User: What chemical problem does this site on actin-related protein 2/3 complex subunit 5, from Saprolegniaceae, pose for a nanobody?

The target: MSEEADVRARATRVQQLTMQKKFVEAVAASLENPPVNATSDNIKNANAQTVFAALQACSKADVSNVVQALTPELEDVLMKYLYRGLSIPQNNALLLEWHGHLVTKAGNGCIVRALTDRKLV

The starting binder: QVQLQESGGGLVQPGSSLRLSCAASGFSFDLYAMHWVRQAPGKGPEWVSSINAVMNITNYATSVKGRFSISRDNPSKTLYLQMNSLRPEDSAVYYCAADTAGFLFYSGGDFDYRGQGTQVTVSS

The two are predicted to dock like this:
């Protein structure tokens, strides 16, 4: 399956879960198998849009529940997307809220891994 | 080559409706978040609305919420802005724009692509 087709399939799955108000499942699905090997920035950008849409769909009450349900692997992926999003001054309040909950659960090691890992989202 | 071409603007009275269209070509439209941005004379650009590439999640500036509706048709590579209950302060050149940065909101950064715009004038 091409990386573009994989990204489209993930977006469709996340949309379905979000419409069903299954926010834990939606955010987790958005973070699985990120396109770290994509040769096109457009593919990486499209998957980032899926991740951020899933985060934005959550209410404030949902953020804590979602973060608590994430595996350590998905915590690391989420942290990468949060730092990607924070590098551009847009929608920072949303991203900082997620960042705060994630750091509280996962600790500073998650930040260090996200900023030093060579597999970029 | 990438093209974004806006149409549907015009001169209308307050309270009227207009529907703007944006025809896109030369890129994978269905992978981009799309935006409407407007610019009145003597002012900087003002973000109006956005729509996500695949989830159709929409957002609006507070000044247009409840009056404007953004939509897209990925098979025809067309973006729309339905503008109802138009006010004189809505008068501006309206641009469509594509965003590959992965965000739903414009925060003053550059868009990857932007059209030439269509003029909307609301006057009594």
């Amino acid at each position: 399956m091409s990386e573009e087709a994989d990204v489209r399939a993930r977006a469709t799955r996340v949309q379905q879960l979000t419409m069903q108000k299954k926010f834990v499942e939606a955010v987790a699905a958005s973070l699985e198998n990120p396109p770290v090997n994509a040769t096109s920035d457009n593919i990486k950008n499209a998957n980032a849009q899926t991740v951020f849409a899933a985060l934005q769909a959550c209410s404030k009450a949902d953020v804590s529940n979602v973060v608590q349900a994430l595996t350590p692997e998905l915590e690391d992926v989420l942290m990468k997307y949060l730092y990607r999003g924070l590098s551009i001054p847009q929608n920072n309040a949303l991203l900082l809220e997620w960042h705060g909950h994630l750091v509280t659960k996962a600790g500073n090691g998650c930040i260090v891994r996200a900023l030093t890992d060579r597999k970029l989202v | 080559q990438v093209q974004l071409q806006e149409s549907g603007g015009g001169l209308v009275q307050p309270g009227s409706s207009l529907r703007l269209s944006c025809a896109a070509s030369g890129f994978s439209f269905d992978l981009y978040a799309m935006h409407w941005v407007r610019q009145a004379p003597g002012k900087g650009p003002e973000w109006v609305s956005s729509i996500n590439a695949v989830m159709n999640i929409t957002n609006y500036a507070t000044s247009v919420k409840g009056r404007f509706s953004i939509s897209r048709d990925n098979p025809s590579k067309t973006l729309y802005l339905q503008m109802n209950s138009l006010r004189p302060e809505d008068s501006a050149v309206y641009y469509c724009a594509a965003d590959t940065a992965g965000f739903l909101f414009y925060s003053g950064g550059d868009f990857d692509y932007r059209g030439q715009g269509t003029q909307v004038t609301v006057s009594s």

Model: The mostly helical surface mixes amides and charges with hydrophobic patches. A binder has to cover the nonpolar parts while replacing the hydrogen bonds that buried polar groups would make with water. None of these binders has been made or tested; structures and outcomes alike are computed. Numbering is sequential along each chain, not an antibody scheme.

User: With the starting binder as the reference, is the effect of A33S and V54W on affinity positive, negative, or null?

Model: Negative, as predicted, so the reference stands. The binder's A33 backbone hydrogen-bonds to target Q49, and V54 rests against target A11. The variant cannot be placed reliably. Tryptophan may be too bulky here, but the trial does not separate the changes.

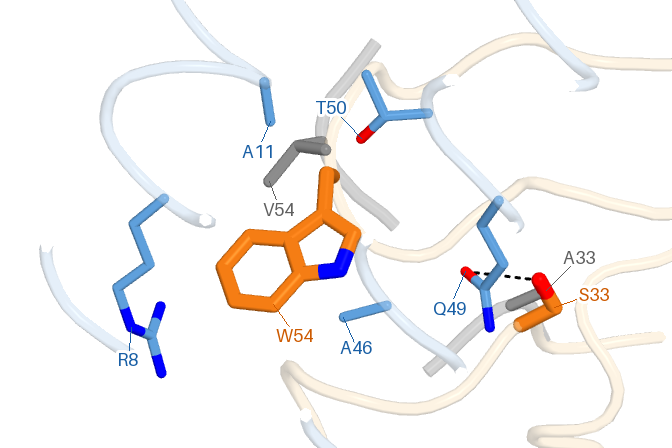
V54W and A33S near target A11 and Q49, with old side chains gray, new ones orange and target residues blue. In every panel, a dashed line is a polar contact in that particular model; the text goes by what most predictions agree on, which may be fewer bonds.

User: T100L with Y106L: keep or toss, binding-wise?

Model: Toss; predicted binding worsens. Binder T100 hydrogen-bonds to target N45 through both backbone and side chain, while Y106 only grazes target Q90. No dependable pose emerges, though losing threonine's hydroxyl beside an amide is a plausible cost.

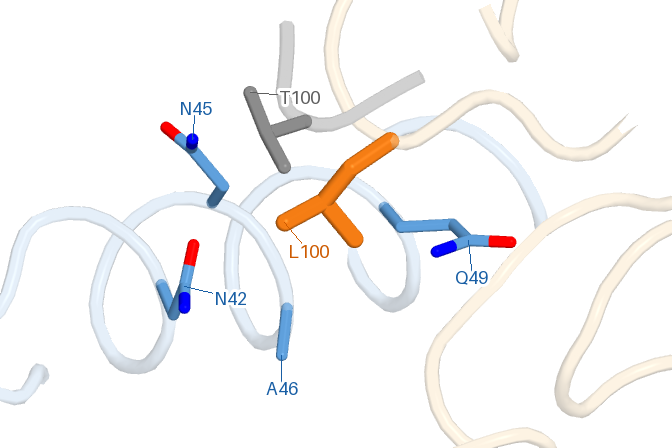
T100L with target N42, N45, A46 and Q49.

User: If the L31I, A53W variant were made, would it lose grip on the target?

Model: No, its grip is predicted to tighten, and it becomes the reference. Binder I31 covers target E4, R8 and A46, as leucine does. Where the binder's A53 just brushes target Q49, W53 spreads across V7, A11, A46 and Q49 and hydrogen-bonds to the A46 backbone. Small helix side chains probably leave room for the broad ring, though either change could contribute.

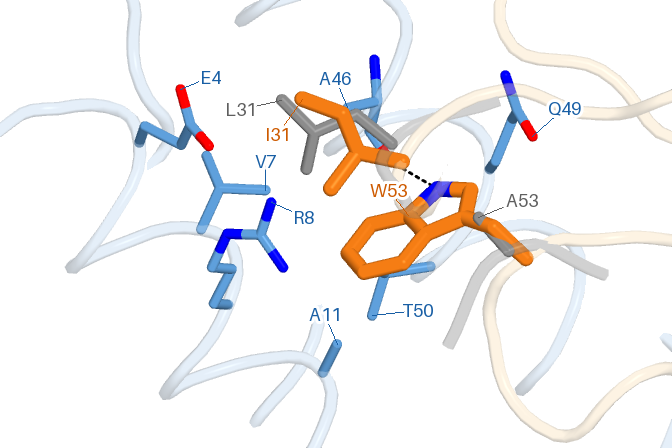
L31I and A53W with target E4, V7, R8, A11, A46 and Q49.

User: Is binding worse or better with N52M, F103Y and L104F?

Model: Better, by prediction, and all three carry forward. Binder position 52 stays in light contact with target Q49. The ring at 103 keeps target I88 but trades F52 for R84, while position 104 moves from target Q56 onto F52. Pairing aromatic rings may help, but no change is isolated.

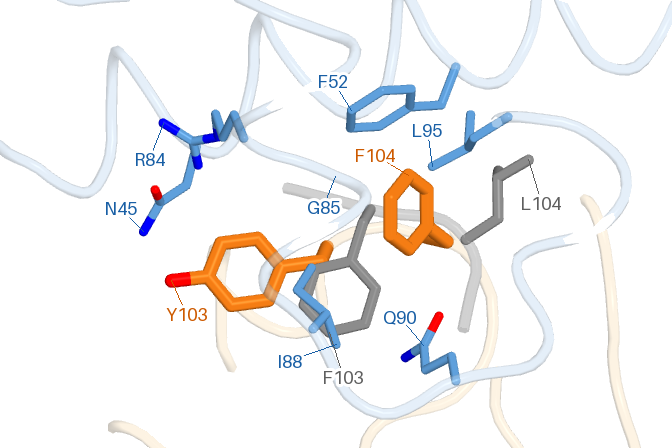
F103Y and L104F with target F52, R84 and I88.

User: Relative to the reference, would W53S with I57N be expected to raise or lower binding?

Model: Lower it, most likely. Binder S53 hydrogen-bonds to target Q49 but gives up tryptophan's broad packing. N57 swaps contact with target A53 for a hydrogen bond to Q56. These polar bonds apparently fail to repay the lost nonpolar cover.

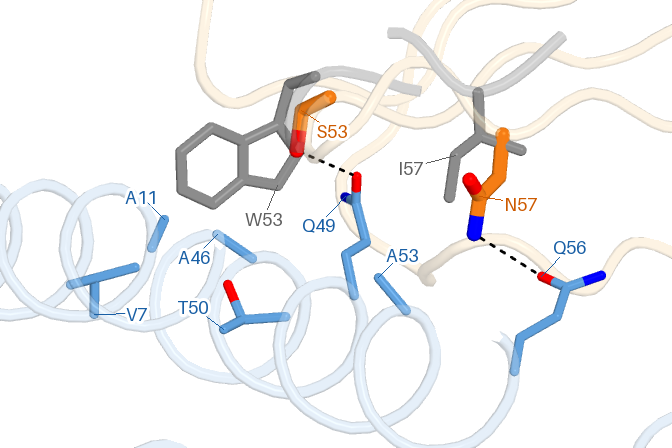
W53S and I57N with target A11, Q49, A53 and Q56.

User: Is the effect of G102E and F104Y positive, negative, or null?

Model: Negative for predicted affinity. Binder G102 hardly reaches target Q90, whereas E102 lies against A48 and F52 and forms a salt bridge with R84. However, binder Y103 loses R84, and Y104 leaves target F52 for Q56. The new salt bridge may come at its neighbors' expense.

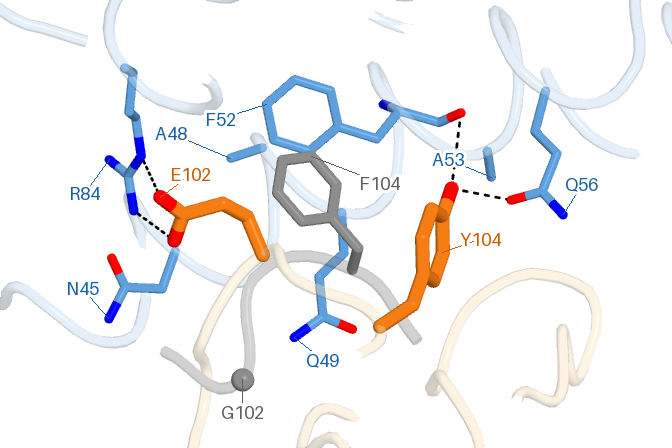
F104Y and G102E with target A48, F52, Q56 and R84.

User: D30Y with Y106Q: keep or toss?

Model: Toss; modelled binding worsens greatly. Binder D30 forms a salt bridge with target R8, despite sitting near the like-charged E4, and the Y106 backbone bonds to target Q90. Tyrosine cannot supply that charge pairing, which may matter, but the variant's placement is too uncertain to tell.

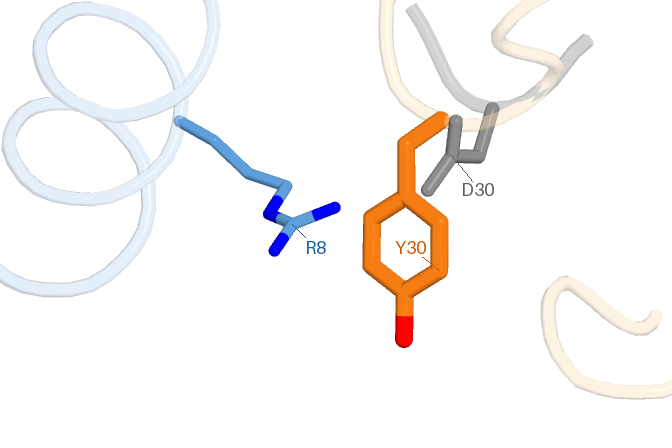
D30Y with target R8.

User: Would a variant with W53V and A101D lose grip?

Model: Yes, its predicted grip loosens. Binder V53 only skims target A11 and Q15, lacking tryptophan's reach and hydrogen bonds. Position 101 goes from brushing target N45 to having no lasting partner. The binder shifts, and its Y32 and T100 lose their hydrogen bonds to target N42.

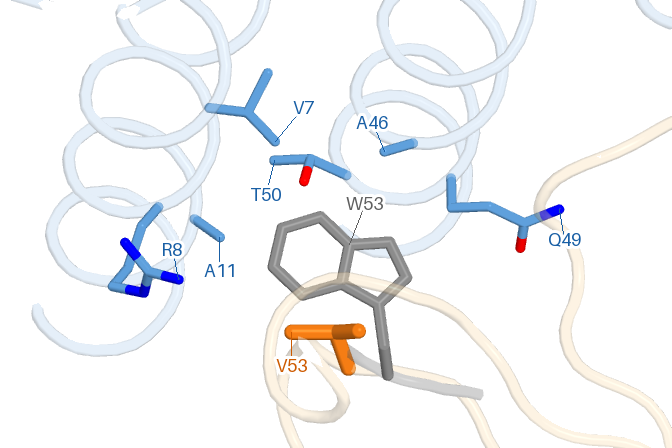
W53V with target V7, A11, A46 and Q49.

User: Is binding worse or better with T100I and F104W?

Model: Much worse in the prediction, with no trustworthy pose. In the reference, binder T100 hydrogen-bonds to target N42 and N45, and F104 leans on target F52. Isoleucine removes a hydroxyl and tryptophan demands more room; either could upset the fit.

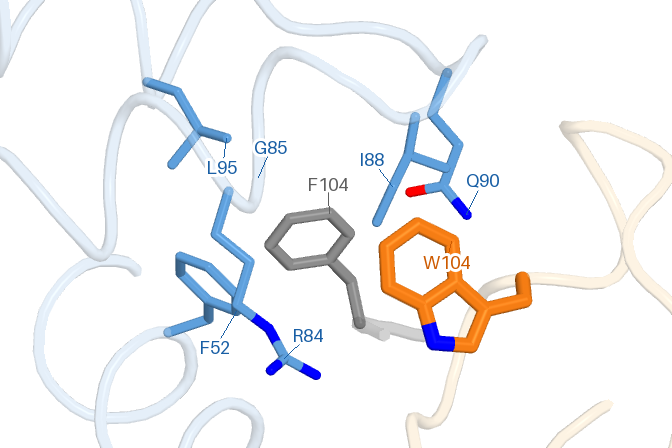
F104W, laid onto the reference pose, with target F52, R84 and I88.

User: Would W53Y with Y103N be expected to raise or lower binding?

Model: Lower it, most likely. Binder Y53 retains much of tryptophan's role, including the bond to the target's A46 backbone, and bonds to T50 instead of Q49, but no longer covers V7 or R8. Binder N103 keeps target I88 and loses R84. Reduced packing at both positions is a reasonable explanation.

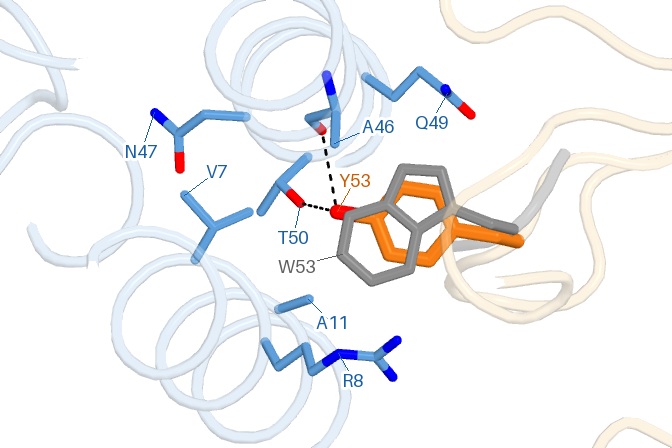
W53Y with target V7, R8, A46 and T50.

User: Is the effect of W53V with F104Y positive, negative, or null?

Model: Strongly negative for computed affinity. The changes replace the binder rings that cover target A11 and A46 at one spot and F52 at another. Disturbing both may be too much, but there is no reliable pose from which to read new contacts.

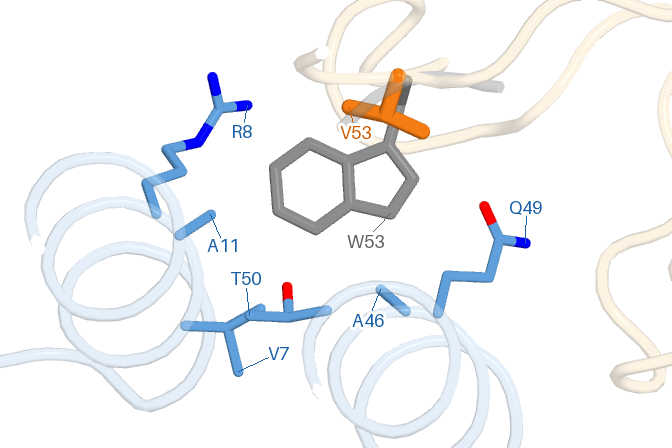
W53V, laid onto the reference pose, with target A11, A46 and Q49.

User: S28I with V54N: keep or toss?

Model: Toss; predicted binding falls sharply. Binder S28 hydrogen-bonds to target E4, and V54 sits against target Q49, T50 and A53. Isoleucine's side chain cannot make that bond, and asparagine may be costly to bury. Both ideas are tentative, since the variant's position is unresolved.

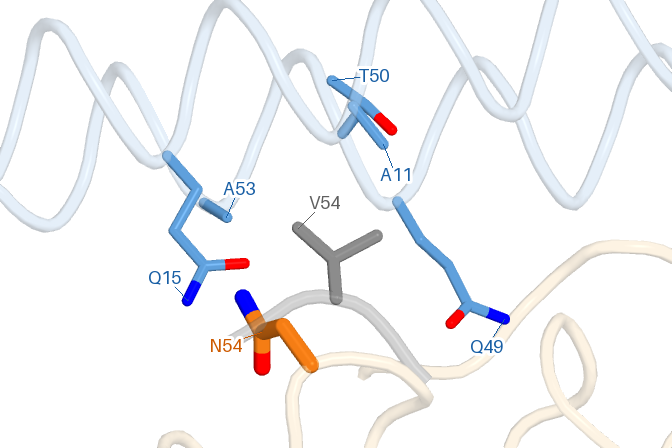
V54N, laid onto the reference pose, with target Q49, T50 and A53.

User: Would a variant carrying I31K, T100F and Y103F lose grip?

Model: Yes, its grip is expected to loosen. It also docks differently. Binder position 31 leaves target E4, R8 and A46 to graze Q56, F100 has no stable replacement for threonine's bonds, and position 103 moves from target R84 and I88 to V14, Q15 and A53. Such rearrangement obscures each change's role.

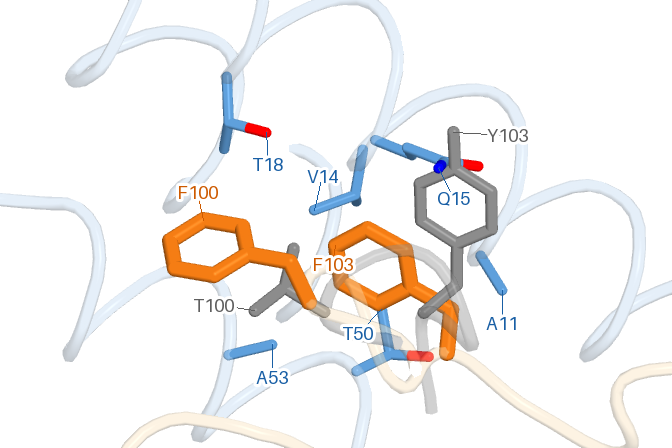
Y103F and T100F, with the old binder laid onto the new pose, near target V14, Q15 and A53.

User: Is binding worse or better with Y106F and D110N?

Model: Far better, as modelled, making this the reference. Local contacts do not explain it: binder position 106 goes from a backbone bond with target Q90 to a glancing touch, and 110 has no steady partner before or after. Elsewhere, the binder's I31 and Y103 backbones gain bonds to target N42 and Q49, respectively. Binder Y32 now packs against N42, though it and T100 stop hydrogen-bonding there. Removing a hydroxyl and a charge may let the CDR3 loop settle differently.

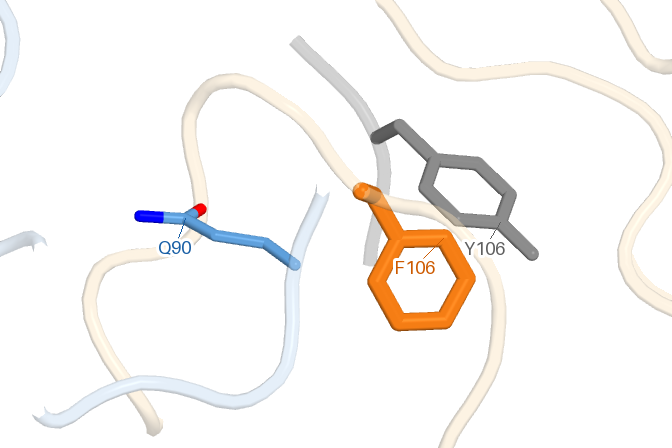
Y106F with target Q90.

User: Would I31L, W53A and F104L together be expected to raise or lower binding?

Model: Lower it greatly, most likely. The pose shifts, and binder L31 keeps target E4 and R8 but loses the N42 bond. Binder A53 offers only a backbone bond to target Q49. F104 in this reference spans target Q49, F52, A53 and Q56, with a backbone bond to Q90; leucine reaches only Q56. Lost aromatic surface is a likely cost.

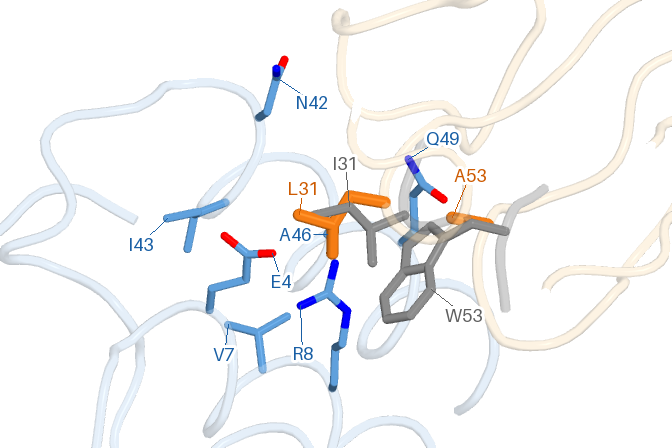
I31L and W53A with target E4, R8, N42, A46 and Q49.

User: Is the effect of D99Y, F104L and F105M positive, negative, or null?

Model: Strongly negative for predicted binding. Binder position 99 exchanges a hydrogen bond to target Q49 for packing against N42. F105 normally nestles among target Q90, N91, L94 and L95, its backbone bonding to Q90 and N91. Neither M105 nor L104 holds a steady contact, suggesting that this stretch of the binder disengages.

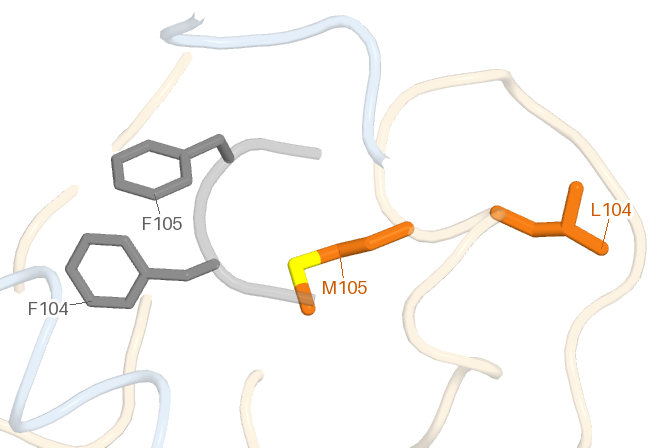
F105M and F104L, with the old binder laid onto the new pose and no target residue near enough to draw.

User: S28T with F104L: keep or toss?

Model: Toss; computed binding is far weaker. Binder T28 merely brushes target E4 and R8, losing serine's bond to E4, and L104 retains none of phenylalanine's contacts. Binder W53 and Y103 also lose bonds to target Q49. Even conservative changes seem able to unsettle the wider interface.

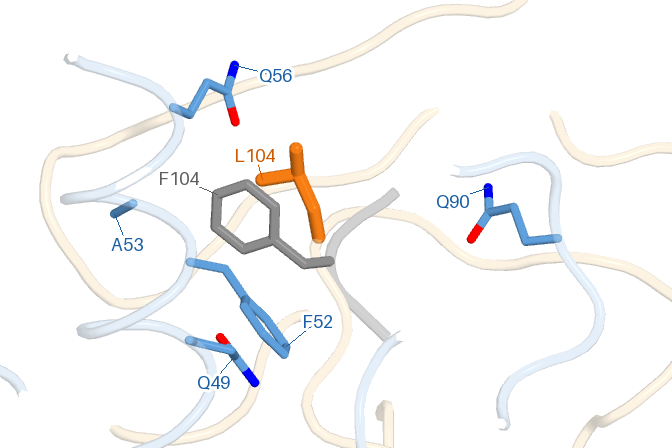
F104L with target Q49, F52, A53, Q56 and Q90.

User: Which design comes out best, and what does this target want?

Model: The best carries L31I, N52M, A53W, F103Y, L104F, Y106F and D110N, and is predicted to bind far better than the start.

Its sequence: QVQLQESGGGLVQPGSSLRLSCAASGFSFDIYAMHWVRQAPGKGPEWVSSIMWVMNITNYATSVKGRFSISRDNPSKTLYLQMNSLRPEDSAVYYCAADTAGYFFFSGGNFDYRGQGTQVTVSS

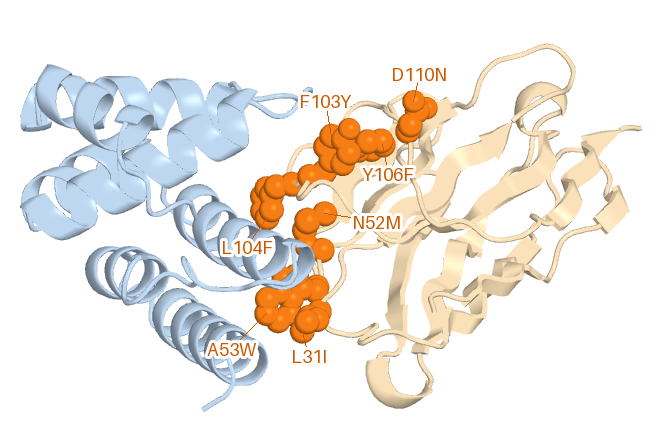
The final complex, with the target pale blue, the binder pale orange and side chains that differ from the start as orange spheres.

The predictions favor aromatic packing supported by hydrogen bonds. On the binder, that means tryptophan at 53 over target V7, A11 and A46, tyrosine at 103 against I88, phenylalanine at 104 beside F52, and phenylalanine at 105 by L94 and L95. Target Q49 is the polar hub, bonding to binder W53, D99 and the Y103 backbone.

Around these, they favor keeping the binder's small polar S28 and T100 for target E4 and N45, acidic D30 for target R8, and nonpolar side chains at binder positions 31, 55 and 57. Binder F106 and N110 are favored as a pair, probably acting indirectly.

They disfavor designs that shrink W53, replace F104 with leucine, tyrosine or tryptophan, or put a hydrophobic side chain at binder position 100. Because every trial combines changes, these single-position preferences remain inferences.